The target was a DUF5348 domain-containing protein from Paenibacillus herberti. Its binding site combined strands and neighbouring loops, with a hydrophobic patch, an accessible stretch of backbone and several charged side chains.

Target sequence: MNEPWNRMAYDQEVNSWFVQLEEKAYPVYCGECFEIRIGDHGIPSRIEINRHWSIIMREARFNLRNKDIYHIRFV

Starting minibinder, 76 residues: SDEKFIIEINAEGKTTDELEKAVKLAYKIMYSLAGLDADVLLDVDKVTPEQKEEIKKIAEKNGLKLPELKFVPLEQ

This is the structural model for those sequences.
Amino acid sequence: MNEPWNRMAYDQEVNSWFVQLEEKAYPVYCGECFEIRIGDHGIPSRIEINRHWSIIMREARFNLRNKDIYHIRFV
Amino acid sequence: SDEKFIIEINAEGKTTDELEKAVKLAYKIMYSLAGLDADVLLDVDKVTPEQKEEIKKIAEKNGLKLPELKFVPLEQ
């Protein structure tokens, strides 16, 4: 797979996640869909916020940890 | 990371094959993103007793330690 992965990181000043696209960081809004890298695969997912920011997939969901970097790509 | 990583599975309406896929995905997420410092949670209000036993068997088959698999109420 040659499609680039983009780093997604948390900004606590605004309680929001940002994706780094080339030279700029763009906000990732609640409800947005993308693939998230899990091991060597991209899994279709949606980001949402209730009590915590979470990644929602068909089979599972997990809470995002604010200090971690995740890799995503838009389809 | 020293924060606990929480992964939730919704078992409602799933076949055994779908449950196995979900459990395997949960463990892949755990090992890829969190290592062994994660809890895998299942919505106790939407899991039948038969599904609960099947999920435990799937977890054992795939090497998931039982203390890491929890059946709890989840908001849906």
């Amino acid at each position: 797979m040659n499609e680039p992965w983009n780093r997604m990181a948390y900004d606590q000043e605004v309680n929001s996640w940002f994706v780094q696209l080339e030279e700029k960081a763009y906000p990732v809004y609640c409800g947005e869909c993308f693939e998230i890298r899990i091991g060597d695969h991209g899994i279709p997912s949606r980001i949402e916020i209730n009590r915590h920011w979470s990644i929602i997939m068909r089979e599972a969901r997990f809470n995002l940890r604010n200090k971690d970097i995740y890799h995503i790509r838009f389809v | 990371s020293d924060e606990k990583f929480i992964i939730e599975i919704n078992a409602e309406g799933k076949t055994t094959d779908e449950l196995e896929k979900a459990v395997k995905l949960a463990y892949k997420i755990m090992y890829s993103l969190a290592g062994l410092d994660a809890d895998v949670l299942l919505d106790v209000d939407k899991v039948t007793p038969e599904q609960k036993e099947e999920i435990k068997k799937i977890a054992e088959k795939n090497g998931l330690k039982l203390p890491e698999l929890k059946f709890v109420p989840l908001e849906q």

All structures and binding effects here were model predictions, and experiments might show otherwise.

At the start, the binder's first strand paired with the backbone of target Arg61 and Asn63, while its first helix lay across target Ile38, Met57, Glu59 and Phe62. Each mutant was made from, and compared with, the best design so far, called the parent sequence.

## Mutant 1: I6N, I7F, K28V

Together, I6N, I7F and K28V were predicted to diminish binding. On the binder's strand, Asn6 kept one hydrogen bond to target Asn63 but lost the backbone pairing, while Phe7 still met target Phe62. On the helix, Val28 lost lysine's hydrogen bond to target His41 and most of its contact with Ile38. No single change could be blamed.

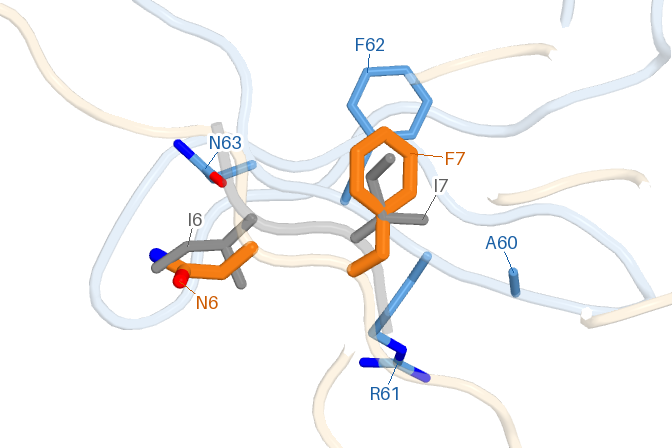
I6N and I7F, with old side chains in gray, new ones in orange and target Ala60, Arg61, Phe62 and Asn63 in blue. Only one of the repeated predictions is pictured each time, with dashes for its possible hydrogen bonds; the discussion ignores those that don't recur across predictions.

## Mutant 2: S1T

S1T left predicted binding essentially unchanged. At the binder's N-terminus, serine and threonine both only grazed target Lys67, so the extra methyl group apparently had little to engage.

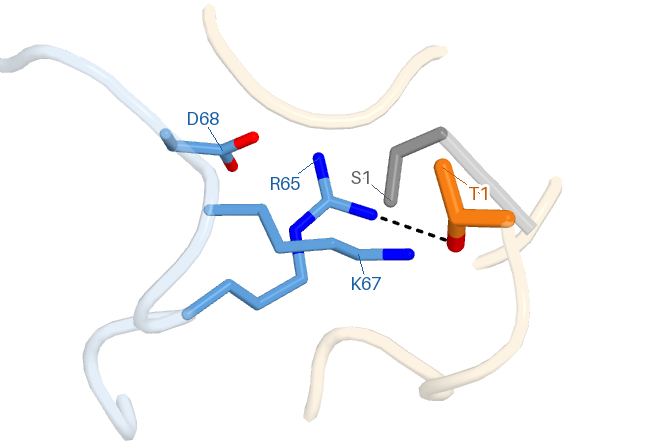
S1T near target Arg65, Lys67 and Asp68.

## Mutant 3: K4T, A22F

The pair K4T and A22F was predicted to diminish binding. Binder loop residue 4 went from brushing target Asn63 to making a backbone hydrogen bond with it, and binder Glu3 gained contacts with target Arg65 and Asn66. On the helix, Phe22 rested against target Glu59 as alanine had. A bulky ring may have suited that acidic neighbour poorly, but the contacts did not explain the loss.

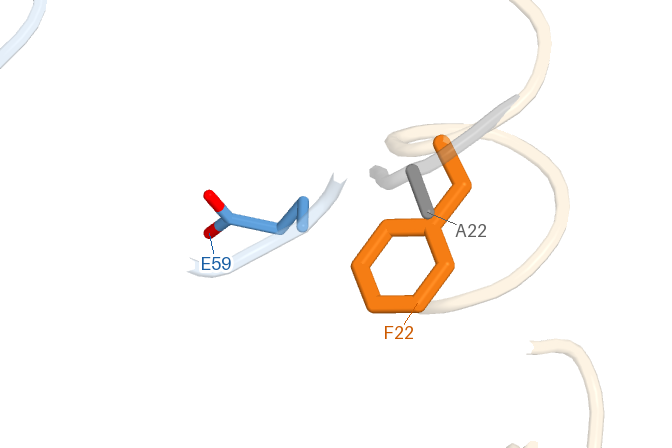
A22F beside target Glu59.

## Mutant 4: I7F

On its own, I7F was predicted to diminish binding. The new ring still met target Phe62, and binder Phe5 reached target Tyr70. However, binder Ile6 lost its backbone pairing with target Asn63, and the helix lost contacts from Lys28 to target Ile38 and from Leu33 to target Arg65. Replacing a compact, strand-favoring isoleucine with a ring probably disturbed how both elements sat.

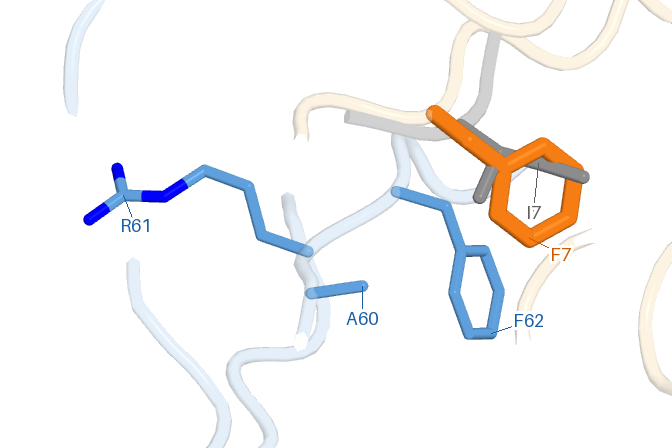
I7F with target Ala60, Arg61 and Phe62.

## Mutant 5: K21T

Predicted binding held steady with K21T. This helix position stayed against target Glu59 but gave up its salt bridge, while binder Glu3 gained contact with target Arg65. The ion pair seemed dispensable, as solvent-exposed ones often are.

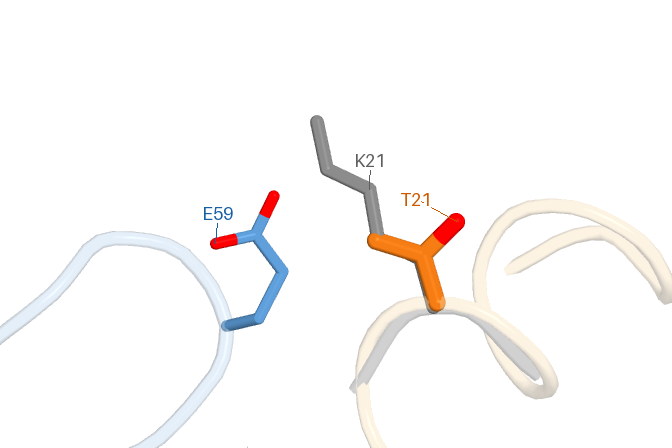
K21T next to target Glu59.

## Mutant 6: K28R, I29V, L33F

Combining K28R, I29V and L33F made little difference to predicted binding. All three helix positions still touched target Ile38, Val29 and Phe33 kept target Phe62, and Phe33 kept target Tyr70. Contact with target Met57 disappeared, as did hydrogen bonds to His41 and Arg65. Keeping most of the hydrophobic patch covered may have been enough.

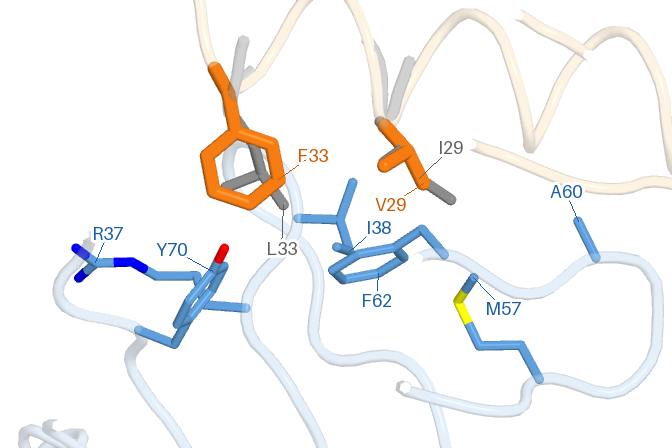
L33F and I29V facing target Ile38, Met57, Phe62 and Tyr70.

## Mutant 7: S1Q

S1Q was predicted neither to boost nor to diminish binding. Glutamine lost serine's faint contact with target Lys67, again suggesting that the binder's first residue contributed little.

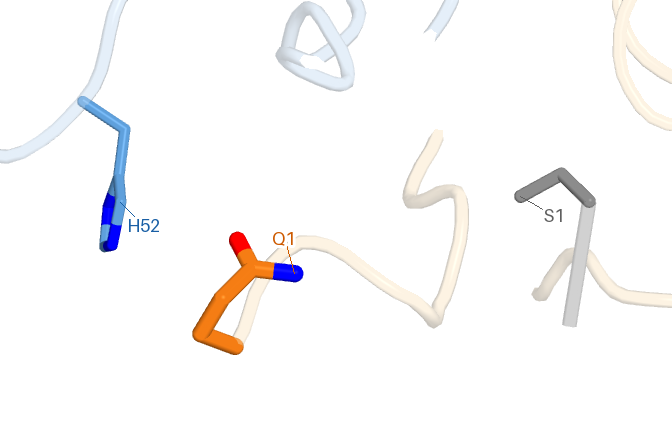
S1Q and target His52, with the old binder superimposed on the new pose.

## Mutant 8: I29F, L33P

I29F with L33P was predicted to diminish binding sharply. Binder Leu33 had covered target Ile38, Phe62 and Tyr70 and hydrogen-bonded to Arg65, whereas proline made no lasting contact. Binder Ser32 also let go of target Ile38 and Gly39, although binder Leu25 picked up Ile38. Phe29 kept target Ile38 and Phe62 but lost Met57. Proline, which lacks a backbone NH, plausibly distorted the helix, though the larger ring may have contributed.

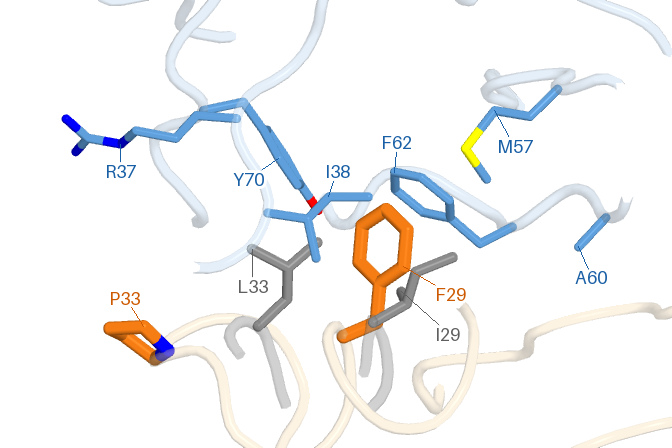
I29F and L33P opposite target Ile38, Met57, Phe62 and Tyr70.

## Mutant 9: I9V, L42V

I9V and L42V together were predicted to boost binding, and both entered the parent sequence. On the first strand, Val9 only skimmed target Glu59, as isoleucine had, and now Ala60 too. Position 42, on the second strand, made no stable target contact. The notable difference was at binder Asn10, which now lay against target Glu59, paired with its backbone and hydrogen-bonded to the backbone of Arg58. One or both smaller side chains may have let the strand pairing extend.

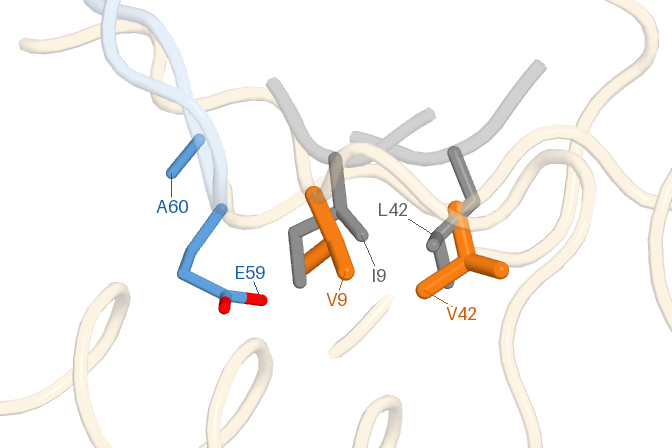
I9V and L42V, with target Glu59 and Ala60.

## Mutant 10: E8I, L64F, P67E

The combination of E8I, L64F and P67E was predicted to boost binding and was carried forward. Like glutamate, binder Ile8 paired with the backbone of target Arg61 and leaned against that residue. Binder loop positions 64 and 67 had no lasting target contact before or after. Isoleucine favors strands, but the contacts revealed neither the cause of the gain nor the change responsible.

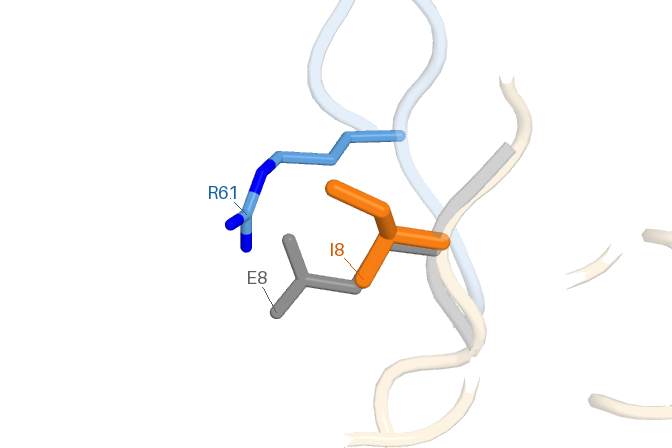
E8I alongside target Arg61.

## Mutant 11: K28S

K28S had no appreciable effect on predicted binding. In the parent sequence, this helix lysine lay against target Ile38, formed a salt bridge with Asp40 and hydrogen-bonded to His41. Serine retained only a glancing contact with Ile38. Lysine's interactions may barely have repaid the cost of desolvating and ordering it.

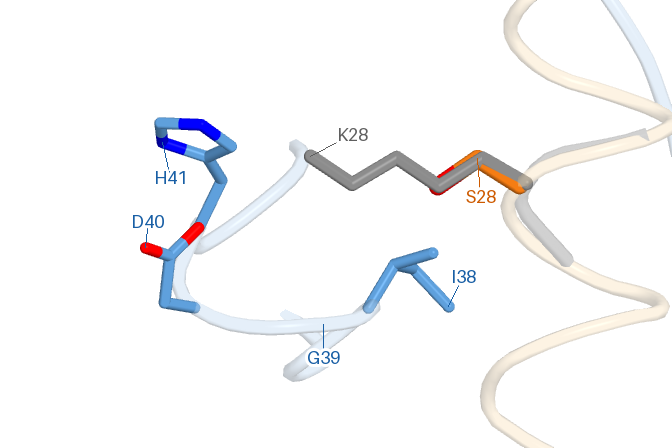
K28S with target Ile38, Gly39, Asp40 and His41.

## Mutant 12: E3L, I29Y, A34G

Introducing E3L, I29Y and A34G was predicted to diminish binding greatly. Binder positions 3 and 34 lost their marginal contacts with target Arg65. Tyr29 kept target Ile38 and Phe62 and lost Met57, but so had the tolerated Val29. A large ring with a hydroxyl may have fitted the hydrophobic patch poorly, and glycine may have loosened the helix, but these effects could not be separated.

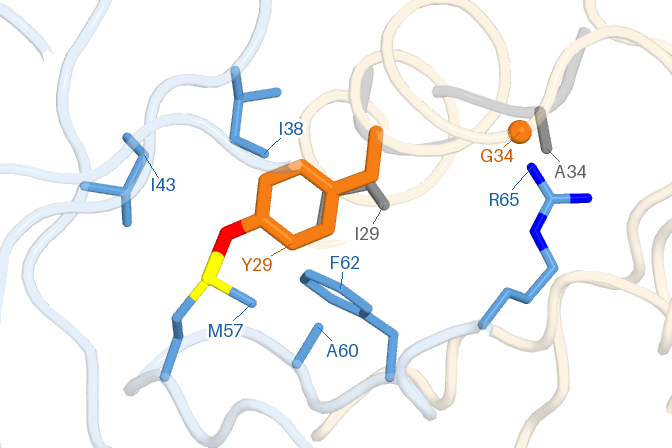
I29Y and A34G with target Ile38, Met57, Phe62 and Arg65.

## Mutant 13: I8E, K28S

With I8E and K28S, predicted binding stayed level. The restored binder Glu8 kept both contacts with target Arg61, while Ser28 again shed the polar links to target Asp40 and His41. Since K28S alone was neutral, Ile8 seemed unlikely to account for mutant 10's gain by itself.

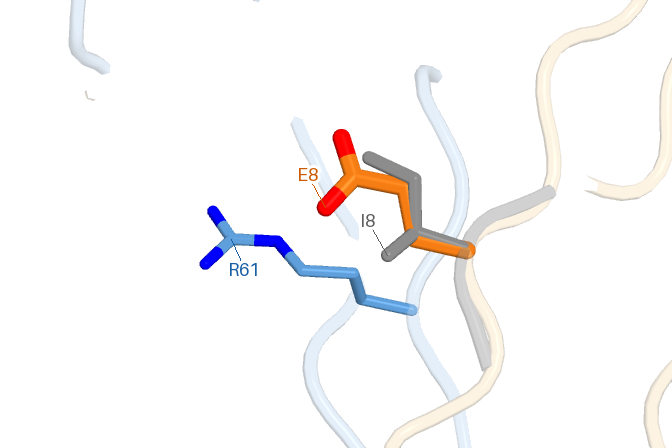
I8E beside target Arg61.

## Mutant 14: L25Q

L25Q scarcely altered predicted binding. On the helix, leucine had touched target Ile43 and Glu59, and glutamine kept only Glu59. Salt bridges appeared from binder Asp2 to target Lys67 and from binder Lys14 to target Glu59, possibly offsetting the lost hydrophobic contact.

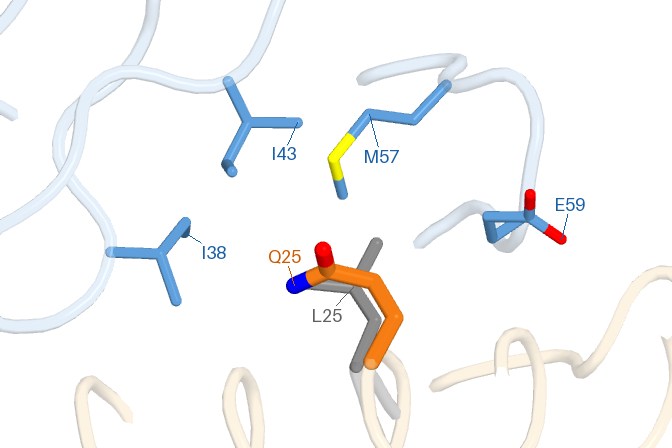
L25Q among target Ile38, Ile43, Met57 and Glu59.

## Mutant 15: K28A

K28A was predicted to leave binding much as it was. Alanine hardly reached target Ile38 and lost the bonds to Asp40 and His41. Like serine, it suggested that this helix position needed neither length nor charge.

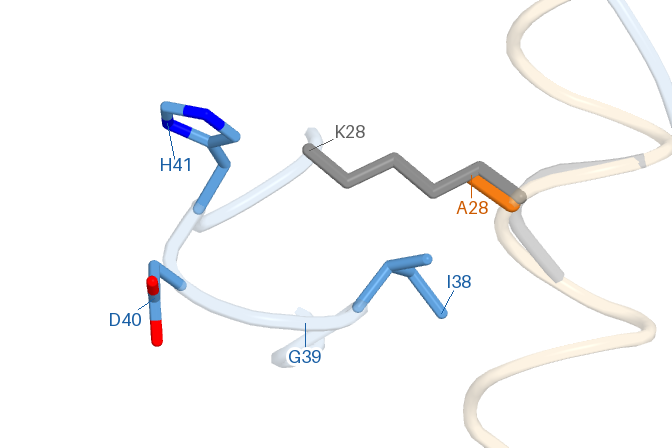
K28A near target Ile38, Gly39, Asp40 and His41.

## Mutant 16: I8E, K28S, D39E

The set I8E, K28S and D39E was neutral for predicted binding. Binder Glu8 held on to target Arg61, and Ser28 only brushed target Ile38, as in mutant 13. Lengthening the acidic side chain at position 39, on the binder's second strand, created no stable target contact.

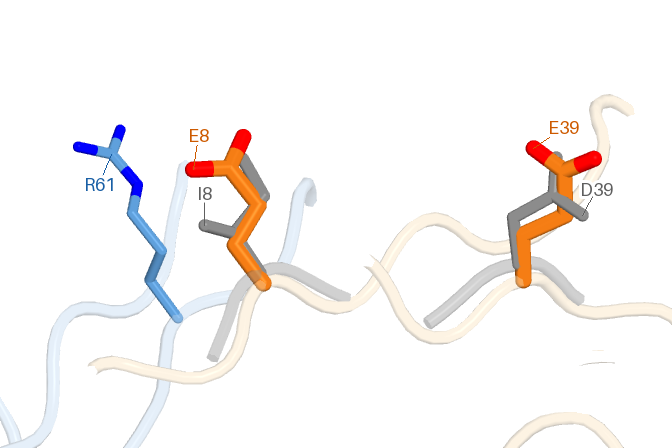
I8E and D39E, with target Arg61.

## Mutant 17: I8E, K14L, V44K

Together, I8E, K14L and V44K were predicted to diminish binding. Binder Glu8 preserved the contacts with target Arg61 and had been tolerated before, which cast suspicion on the two loop changes. Leu14 lost lysine's slight contact with target Arg58 and Glu59, while position 44 engaged the target in neither form. Weaker attraction to Glu59 or a disturbed binder fold were both possible.

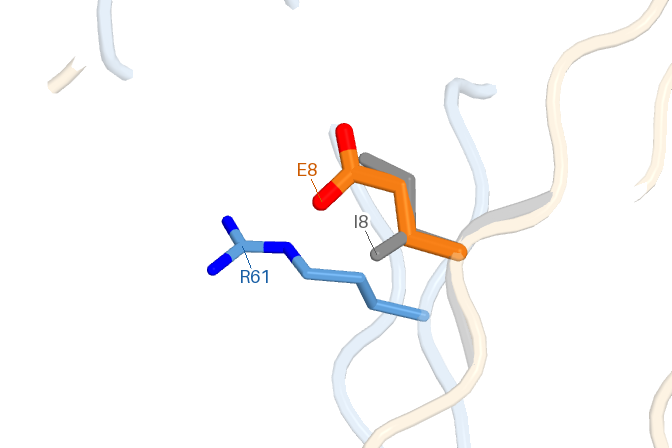
I8E next to target Arg61.

## Mutant 18: Q76H

Predicted binding was indifferent to Q76H. Neither residue at the binder's C-terminus held a contact with the target. Binder Glu75 gained a salt bridge to target Arg51, without evident benefit.

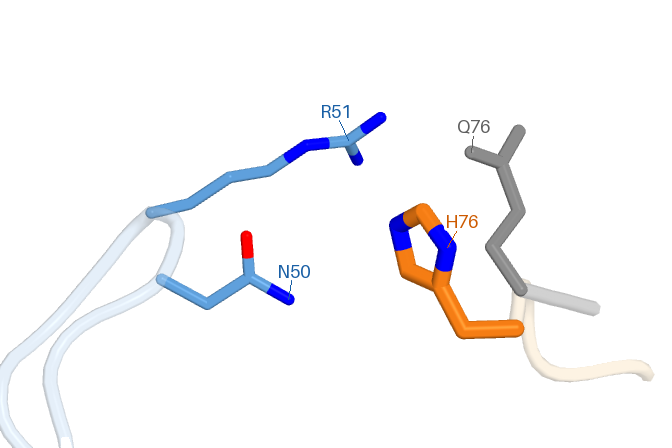
Q76H with target Asn50 and Arg51.

## Mutant 19: F5M

F5M was predicted to boost binding and was kept. On the first strand, methionine preserved phenylalanine's contacts with target Phe62 and Arg65 and added Tyr70. Binder Ile6 regained a backbone hydrogen bond to target Asn63, and binder Leu25 regained contact with target Met57. A flexible hydrophobic chain probably fitted here more easily than a rigid ring.

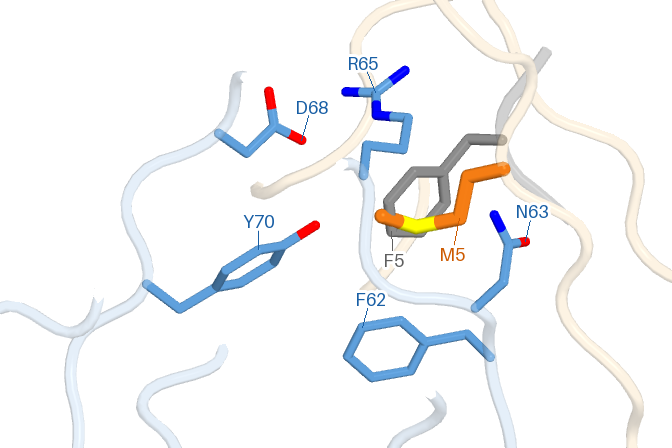
F5M among target Phe62, Asn63, Arg65 and Tyr70.

## The final design

The best design carried F5M, E8I, I9V, L42V, L64F and P67E, which together were predicted to boost binding greatly over the start, with a confidently modelled interface.

Final sequence: SDEKMIIIVNAEGKTTDELEKAVKLAYKIMYSLAGLDADVLVDVDKVTPEQKEEIKKIAEKNGFKLEELKFVPLEQ

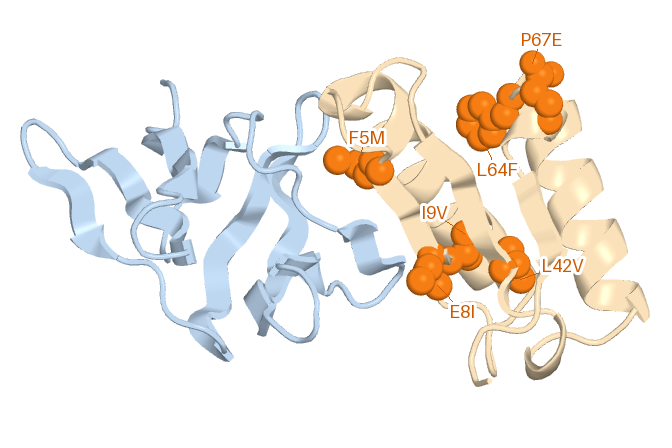
The final complex, with the target in pale blue, the binder in pale orange and side chains differing from the start as orange spheres.

## What the target wanted

The predictions favored a binder strand paired with the target's backbone, through binder positions 6, 8 and 10 to target Asn63, Arg61 and Glu59. Beside target Phe62, they preferred methionine at binder position 5 and isoleucine at 7, each over phenylalanine. Position 8 accepted isoleucine or glutamate, and valines at 9 and 42 were favored as a pair.

On the binder's helix, they favored hydrophobic residues at 29 and 33, covering target Ile38, Phe62 and Tyr70. Isoleucine and leucine served, and valine and phenylalanine were tolerated together. The binder's salt bridges from positions 21 and 28 appeared optional, position 25 accepted glutamine, and the termini mattered little.

The predictions argued most directly against phenylalanine at binder position 7. Aromatics at 29, proline at 33 and glycine at 34 also looked best avoided, since they accompanied the largest losses, although each was tested only in combination.